The starting design is a 70-residue minibinder that lays its first and third helices against a largely helical surface of the bacterial large ribosomal subunit protein uL22.

Target sequence: MQATAILPSTRLSEQKGRLVANQIRGLKVAKAIELLTFSPKKGSAIILKLLETAIANAEHNEGADIDELHISEIMVDRGTYLKRLSTRAKGRGNRIMKPTCRILLTISD

Starting design: SESLEEALAELRDRAARMLEEQVRVSSPETARRLRESFRRRMDAAAREGDVAALIMAIIRNLIEIMEAAQ

Predicted structure:
């Protein structure tokens, strides 16, 4: 059995997202939760939320035994940049581009 | 199943410690919100009585605490 959750766009760079993803890939769900909270980064909270969704999907759709689940797949892809205009600068030339990424998380037994 | 129960007890204890740490550096209003939300979720999970409800309550509490710390 497996369950997938997708975060189509989140305000987090691909590089920072992959840092966290690489730390939890392959871990049992309980261990992944522990690690995500041990050294909390912005990416850790975002991915923990995605893990929550995957667990809920596993429970709802498949009646899964959460004890048996592990992070079988986590993929982080580059997303579009979000445009931001700084109100502190004169003129139009001070745009700030904020990176986004797409994260896919699969848990399975 | 005892292994999962031990892991859940550890996560519950960690969540409680993280709550108290965050409350100490939060405004009174934020501290009240965090304590009330934490208790509400844990009480609801206890009423459900299954392991999945407990795990989800712990995760949601952890997320809220971590976001308040940002």
């Amino acid at each position: 059995m497996q369950a997938t959750a997708i975060l189509p766009s989140t305000r987090l760079s691909e590089q920072k997202g992959r840092l966290v993803a690489n730390q939890i890939r392959g871990l049992k769900v309980a261990k992944a939760i522990e690690l995500l909270t041990f050294s909390p980064k912005k990416g850790s909270a975002i991915i923990l939320k995605l893990l929550e969704t995957a667990i809920a999907n596993a429970e709802h759709n498949e009646g899964a035994d959460i004890d048996e689940l592990h992070i079988s797949e986590i993929m982080v892809d580059r997303g579009t940049y979000l445009k931001r205009l700084s109100t502190r600068a004169k003129g139009r030339g001070n745009r700030i581009m904020k990176p986004t990424c797409r994260i896919l998380l699969t848990i399975s037994d | 199943s005892e292994s999962l129960e031990e892991a859940l007890a550890e996560l519950r204890d960690r969540a409680a410690r993280m709550l108290e740490e965050q409350v100490r550096v939060s405004s009174p209003e934020t501290a009240r919100r965090l304590r009330e939300s934490f208790r509400r979720r844990m009480d609801a999970a206890a009423r459900e009585g299954d392991v999945a409800a407990l795990i989800m309550a712990i995760i949601r509490n952890l997320i809220e605490i971590m976001e308040a710390a940002q």

From the binder's first helix, L4 rests on target D67, L11 on I33 and E34, and M18 on T37. From its third, A52 meets target E59, and I55 meets target I66. Binder M56, I59 and I63 gather around target E52, which forms a salt bridge with binder R60, while binder L62 and M66 lean on target T37. Both chains start with an isoleucine at position 55, so the two need keeping apart.

All structures here are computed rather than measured, as is every verdict on whether a change strengthens binding, weakens it or leaves it alone.

## Candidate 1: L62I

Does it matter if a third-helix leucine becomes its isomer, as in L62I? The change is predicted to diminish binding. Leucine sits against target T37, whereas the isoleucine variant cannot be placed reliably on the target. Isoleucine branches closer to the backbone, so shape may matter here as well as hydrophobicity. The starting design remains the running best.

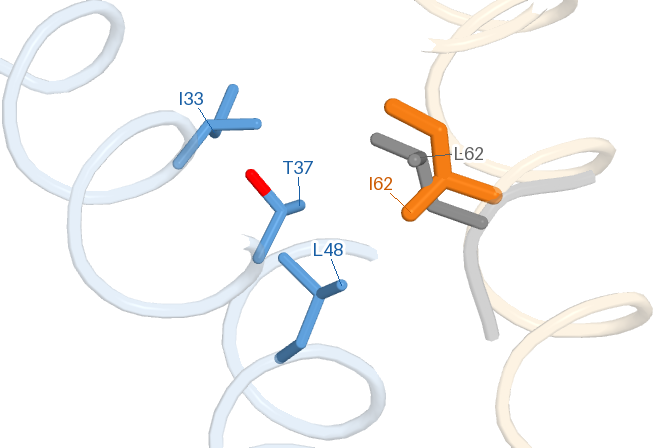
L62I, with the old side chain in gray, the new one in orange, and target I33, T37 and L48 in blue. In every panel, a dashed line is a polar contact in that particular model; a bond that most other predictions lack is treated as absent in the text.

## Candidate 2: E10R

What happens when E10R reverses a charge on the first helix? Predicted affinity increases, and this becomes the running best. The glutamate has no stable partner, but arginine forms a salt bridge with target E34. Binder R14 also settles onto target T37 and F38. These gains apparently outweigh a new approach between like charges, binder D50 and target E59.

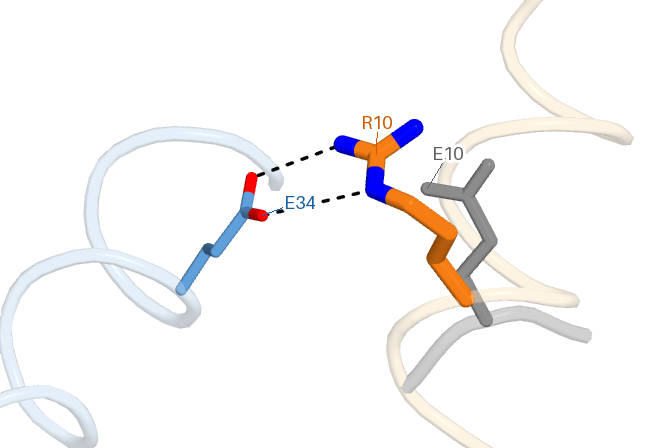
E10R beside target E34.

## Candidate 3: A7P

How does the first helix respond to the proline of A7P? Predicted affinity decreases, so alanine stays. Either residue only grazes target A30, but with proline, binder R14 no longer nestles against target T37. Proline lacks the backbone hydrogen that helps hold a helix together, and the resulting distortion may displace residues farther along.

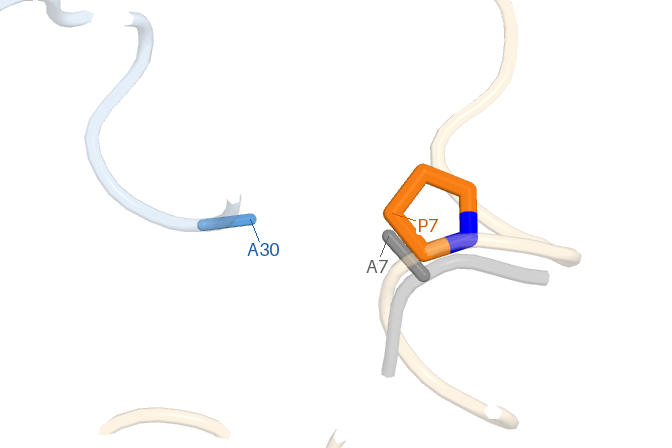
A7P beside target A30.

## Candidate 4: L62R

What if L62R puts a positive charge on the third helix? This is predicted to diminish binding greatly, and the change is dropped. Where leucine lies against target T37, the arginine variant yields no dependable bound arrangement. A likely reason is the cost of stripping water from a charged group to fit it into a leucine's space.

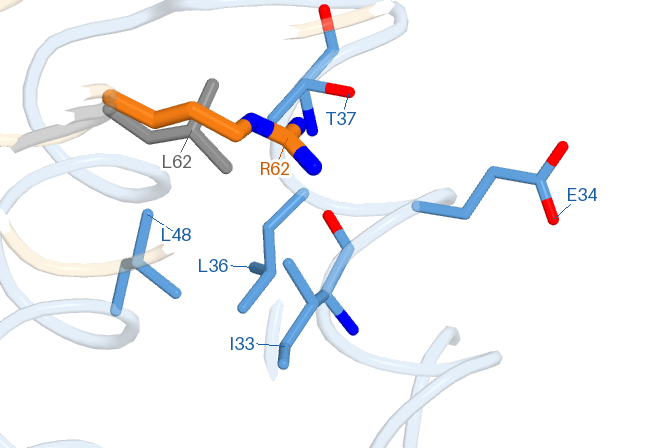
L62R overlaid on the earlier design's pose, with target I33, E34, L36, T37 and L48.

## Candidate 5: L62E

How does the opposite charge, L62E, fare? Predicted affinity again decreases sharply, and leucine stays. With no trustworthy placement for the variant, nothing can be identified that replaces leucine's contact with target T37. Since both charges do badly, the trouble probably lies in having a charge here at all.

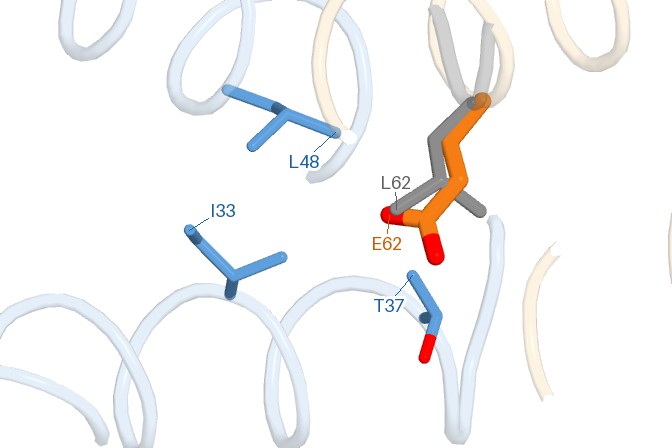
L62E overlaid on the earlier design's pose, with target I33, T37 and L48.

## Candidate 6: I55L

What comes of moving a side-chain branch in the binder's third helix with I55L? The change is predicted to boost binding greatly, and it joins E10R in the running best. The old isoleucine touches target I66, while leucine reaches the target's own I55. Branching farther from the backbone may fit this hydrophobic patch better, and leucine generally suits helices well.

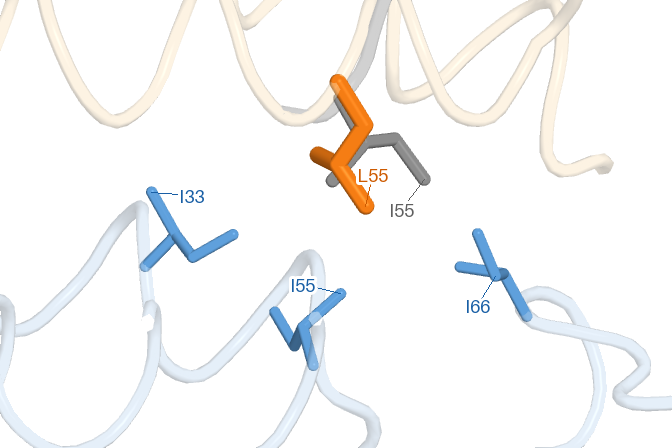
Binder I55L among target I33, I55 and I66.

## Candidate 7: L55M

Does an unbranched chain, L55M, make a difference? Predicted affinity is about the same, so leucine is kept. Methionine preserves the contact with target I55 and adds target I66. Binder L4 gains contact with target I66 and a backbone hydrogen bond to D67, while binder A52 leaves target E59. Reaching target I55 may be what makes the two side chains comparable.

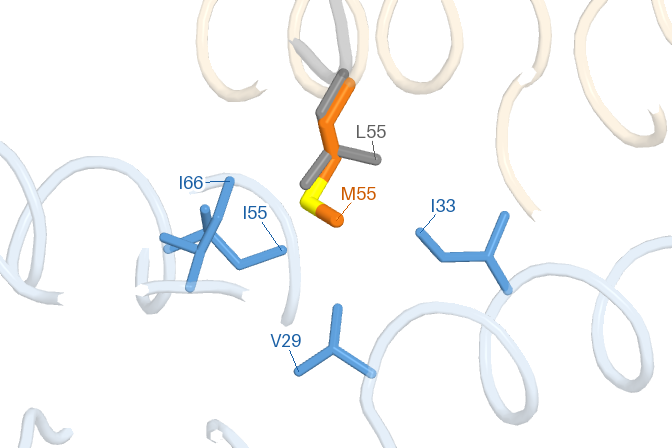
Binder L55M among target V29, I33, I55 and I66.

## Candidate 8: L55V

And if L55V shortens that side chain? A large decrease in predicted affinity follows, leaving the running best as it is. Valine touches target I66 but misses target I55, just as the original isoleucine does. Both branch next to the backbone, which supports the idea that hydrophobic bulk is needed farther out.

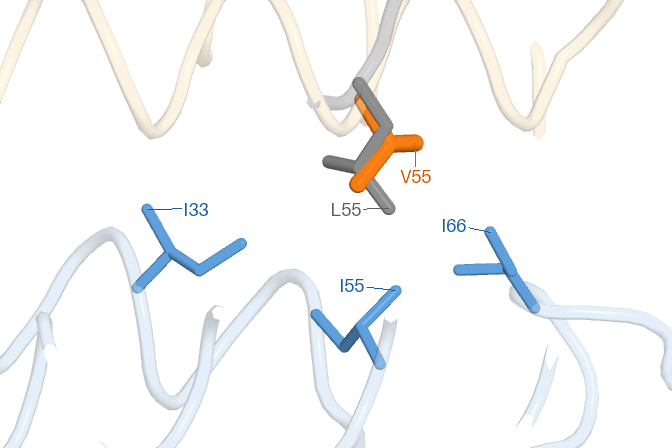
Binder L55V among target I33, I55 and I66.

## Candidate 9: L62D

What does a short acidic side chain do in L62D? It is predicted to diminish binding severely and is not kept. The binder adopts a different pose, in which residue 62 trades target T37 for the similarly charged E52. Repulsion may add to the cost of losing leucine, though the other variants at this position suggest that the loss is costly in itself.

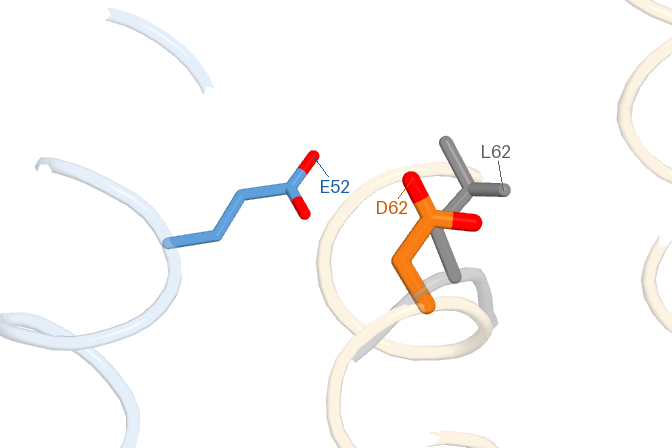
L62D with target E52, the old binder overlaid on the variant's pose.

## Candidate 10: L55R

How does the long, charged side chain of L55R compare with leucine? Predicted affinity decreases steeply, so leucine remains. Arginine forms a salt bridge with target E59 and touches I66, but gives up target I55. Binder L11 loses target A30 and E34, and binder A52 loses E59, although binder Q70 picks up target K42. The salt bridge seems a poor exchange for the lost packing.

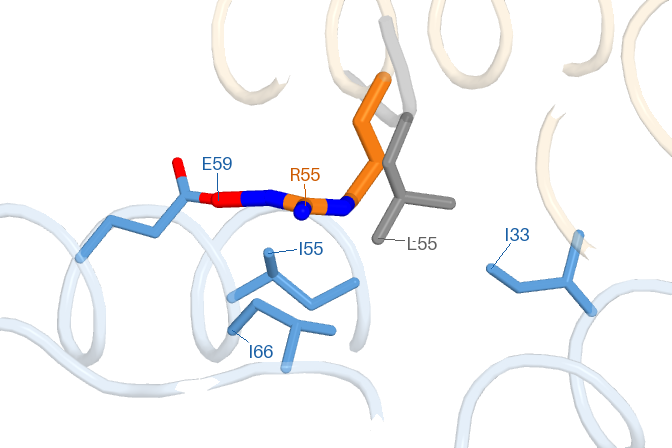
Binder L55R among target I33, I55, E59 and I66.

## Candidate 11: A52R

What about arginine one helical turn away, in A52R? This change is predicted to boost binding and is carried forward with E10R and I55L. Alanine touches only target E59, whereas arginine lies against both E59 and I66. No salt bridge is seen, so the benefit plausibly comes from the longer chain covering more surface, perhaps helped by the acidic surroundings.

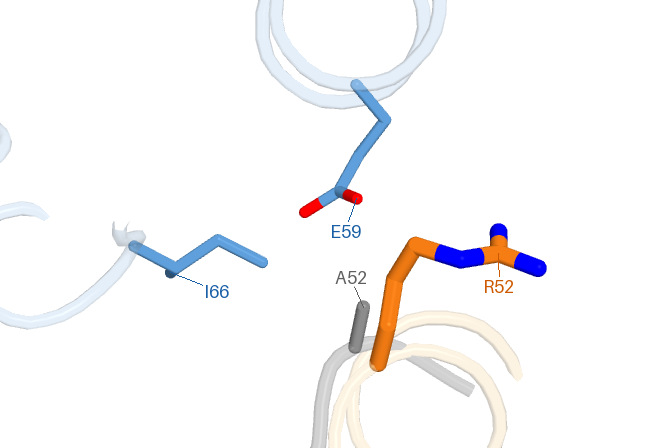
A52R beside target E59 and I66.

## Candidate 12: R14Q

What follows when R14Q removes a charge from the first helix? Predicted binding holds roughly steady, and the running best keeps arginine. Arginine lies against target T37 and F38 and hydrogen-bonds to T37, including its backbone. Glutamine gives up that packing but bonds to target T37 and the backbone of E34. One polar arrangement appears able to substitute for the other.

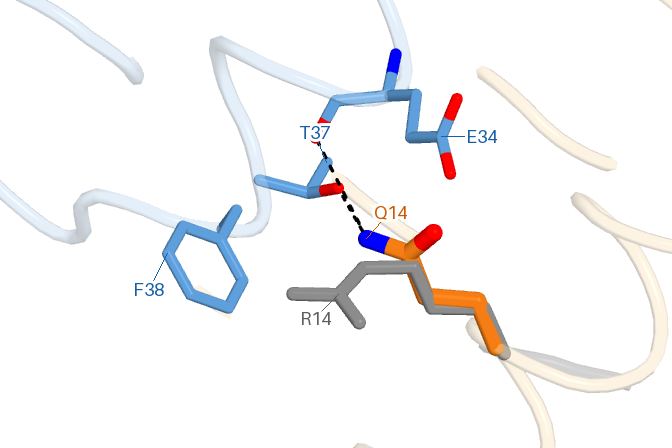
R14Q with target E34, T37 and F38.

## Candidate 13: L11Q

And what does glutamine do a turn earlier, in L11Q? Here predicted affinity decreases greatly, and the change is discarded. Leucine fits against target A30, I33 and E34. With glutamine, the binder sits differently and residue 11 merely brushes target T37 and L48. This suggests that leucine is a hydrophobic anchor that a polar amide cannot replace.

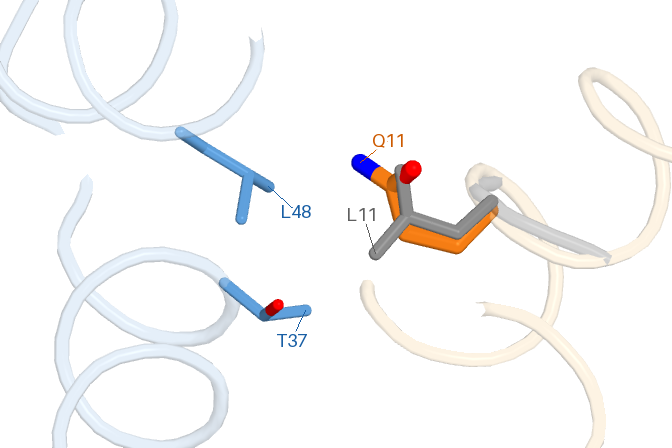
L11Q with target T37 and L48, the old binder overlaid on the variant's pose.

## Candidate 14: L4R

What is the effect of L4R, near the beginning of the first helix? It is predicted to diminish binding, so L4 stays. Leucine rests on target I66 and D67, while arginine meets target F38 in an altered pose. The leucine may help position this end of the binder, although the rearrangement makes a single cause hard to isolate.

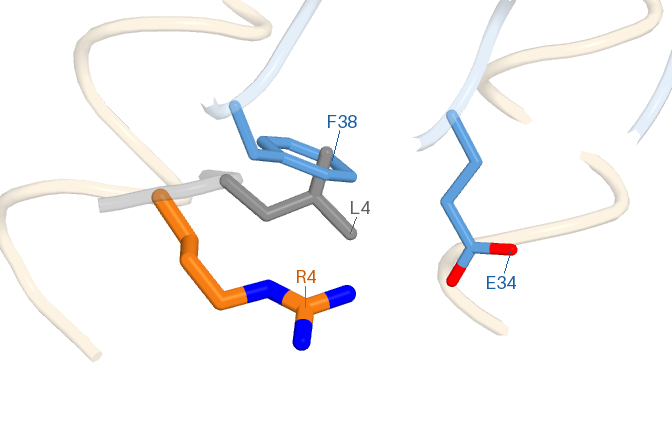
L4R with target E34 and F38, the old binder overlaid on the variant's pose.

## Candidate 15: R52K

Does the kind of positive side chain matter in R52K? Predicted affinity is essentially unchanged, and arginine is retained. Lysine lies against target E59 and I66 just as arginine does. Their shared features, a long hydrocarbon stem and a positive tip, probably count for more than the exact end group.

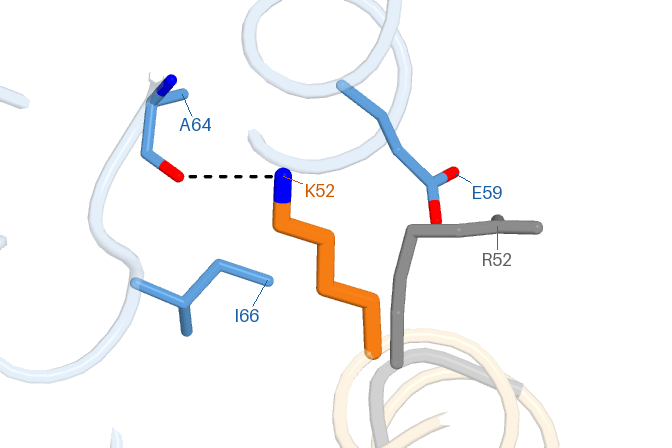
R52K with target E59, A64 and I66.

## Candidate 16: I63Y

What happens when I63Y brings an aromatic ring to the third helix? The change is predicted to diminish binding greatly and is set aside. Isoleucine tucks against target L48, K49 and E52, but the tyrosine variant has no convincing position on the target. The ring may be too bulky for this spot, though no reliable contacts are available to confirm it.

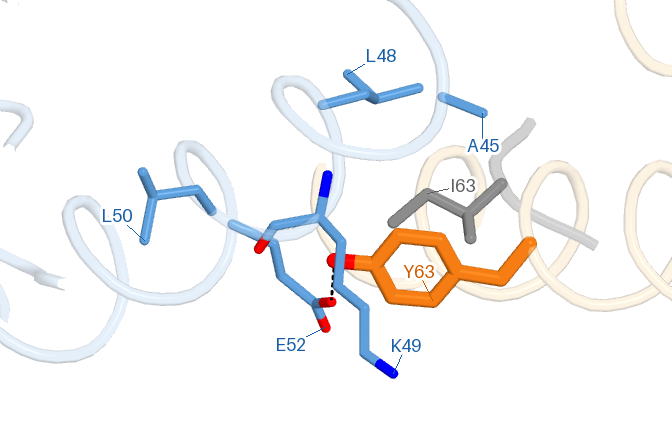
I63Y among target A45, L48, K49, L50 and E52.

## Candidate 17: M66A

What does trimming a side chain late in the third helix, M66A, do? It brings a large decrease in predicted affinity, so methionine stays. Methionine spans target T37, S44 and A45, while alanine makes no lasting contact. A lone methyl group is presumably too short to reach this surface.

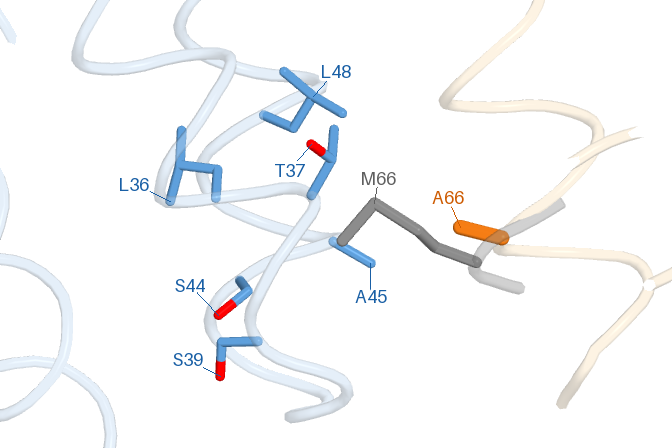
Binder M66A with target L36, T37, S39, S44, A45 and L48.

## Candidate 18: L4E

How does a negative charge from L4E suit the first helix? Predicted affinity decreases, and the running best stands. Leucine contacts target I66 and D67. Glutamate still touches I66 and hydrogen-bonds to its backbone, but also presses against the target's acidic D65, while binder L11 loses target E34. Repulsion and lost packing likely outweigh the new bond.

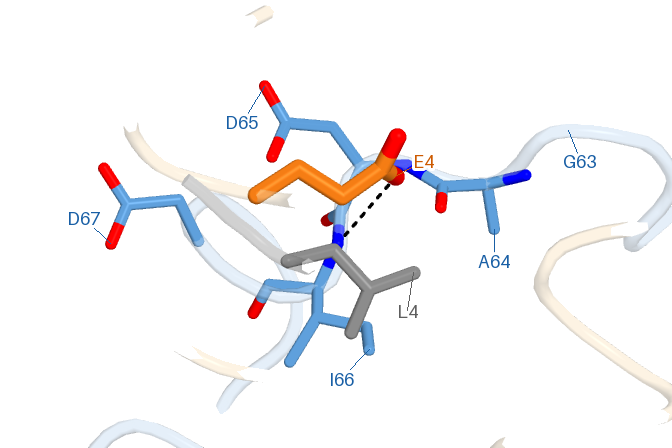
L4E with target G63, A64, D65, I66 and D67.

## Candidate 19: L4F

What about a larger hydrophobic residue there, L4F? Predicted binding stays about level, and leucine is kept. Phenylalanine rests on the same target residues, I66 and D67. Set beside the charged variants, this suggests that the position favors nonpolar character while allowing some freedom of shape.

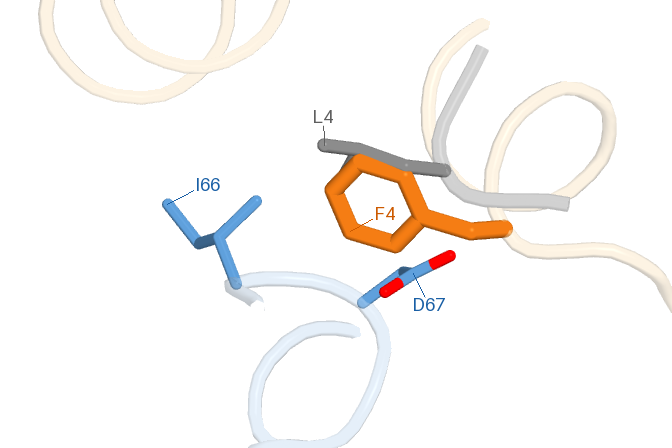
L4F beside target I66 and D67.

## The resulting design

The best design overall is candidate 11, which combines E10R, I55L and A52R. Its predicted affinity is far higher than the starting design's, and its interface is modelled with confidence.

Final design: SESLEEALARLRDRAARMLEEQVRVSSPETARRLRESFRRRMDAAAREGDVRALLMAIIRNLIEIMEAAQ

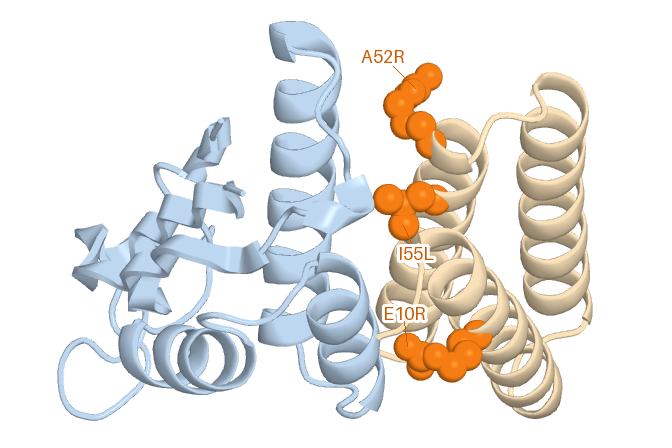
The whole final complex, with the target in pale blue, the binder in pale orange, and the side chains changed by E10R, I55L and A52R as orange spheres.

Against this face of uL22, the predictions favor a closely fitted hydrophobic interface. On the binder's third helix, that means leucine or methionine at 55 to reach target I55, leucine at 62 against target T37, isoleucine at 63 against target L48, K49 and E52, and methionine at 66 across target T37, S44 and A45. On the first helix, it means leucine at 11 against target I33 and its neighbors, and leucine or phenylalanine at 4 against target I66 and D67.

Around these, the predictions favor arginine at binder position 10 to pair with target E34, arginine or lysine at 52 to cover target E59 and I66, and arginine or glutamine at 14 to hydrogen-bond with target T37. They argue against charges at binder positions 4, 55 and 62, even where a salt bridge or hydrogen bond results, and against side chains that branch next to the backbone at 55 and 62. They also disfavor proline at 7, a polar amide at 11, tyrosine's bulk at 63 and shortening 66 to alanine.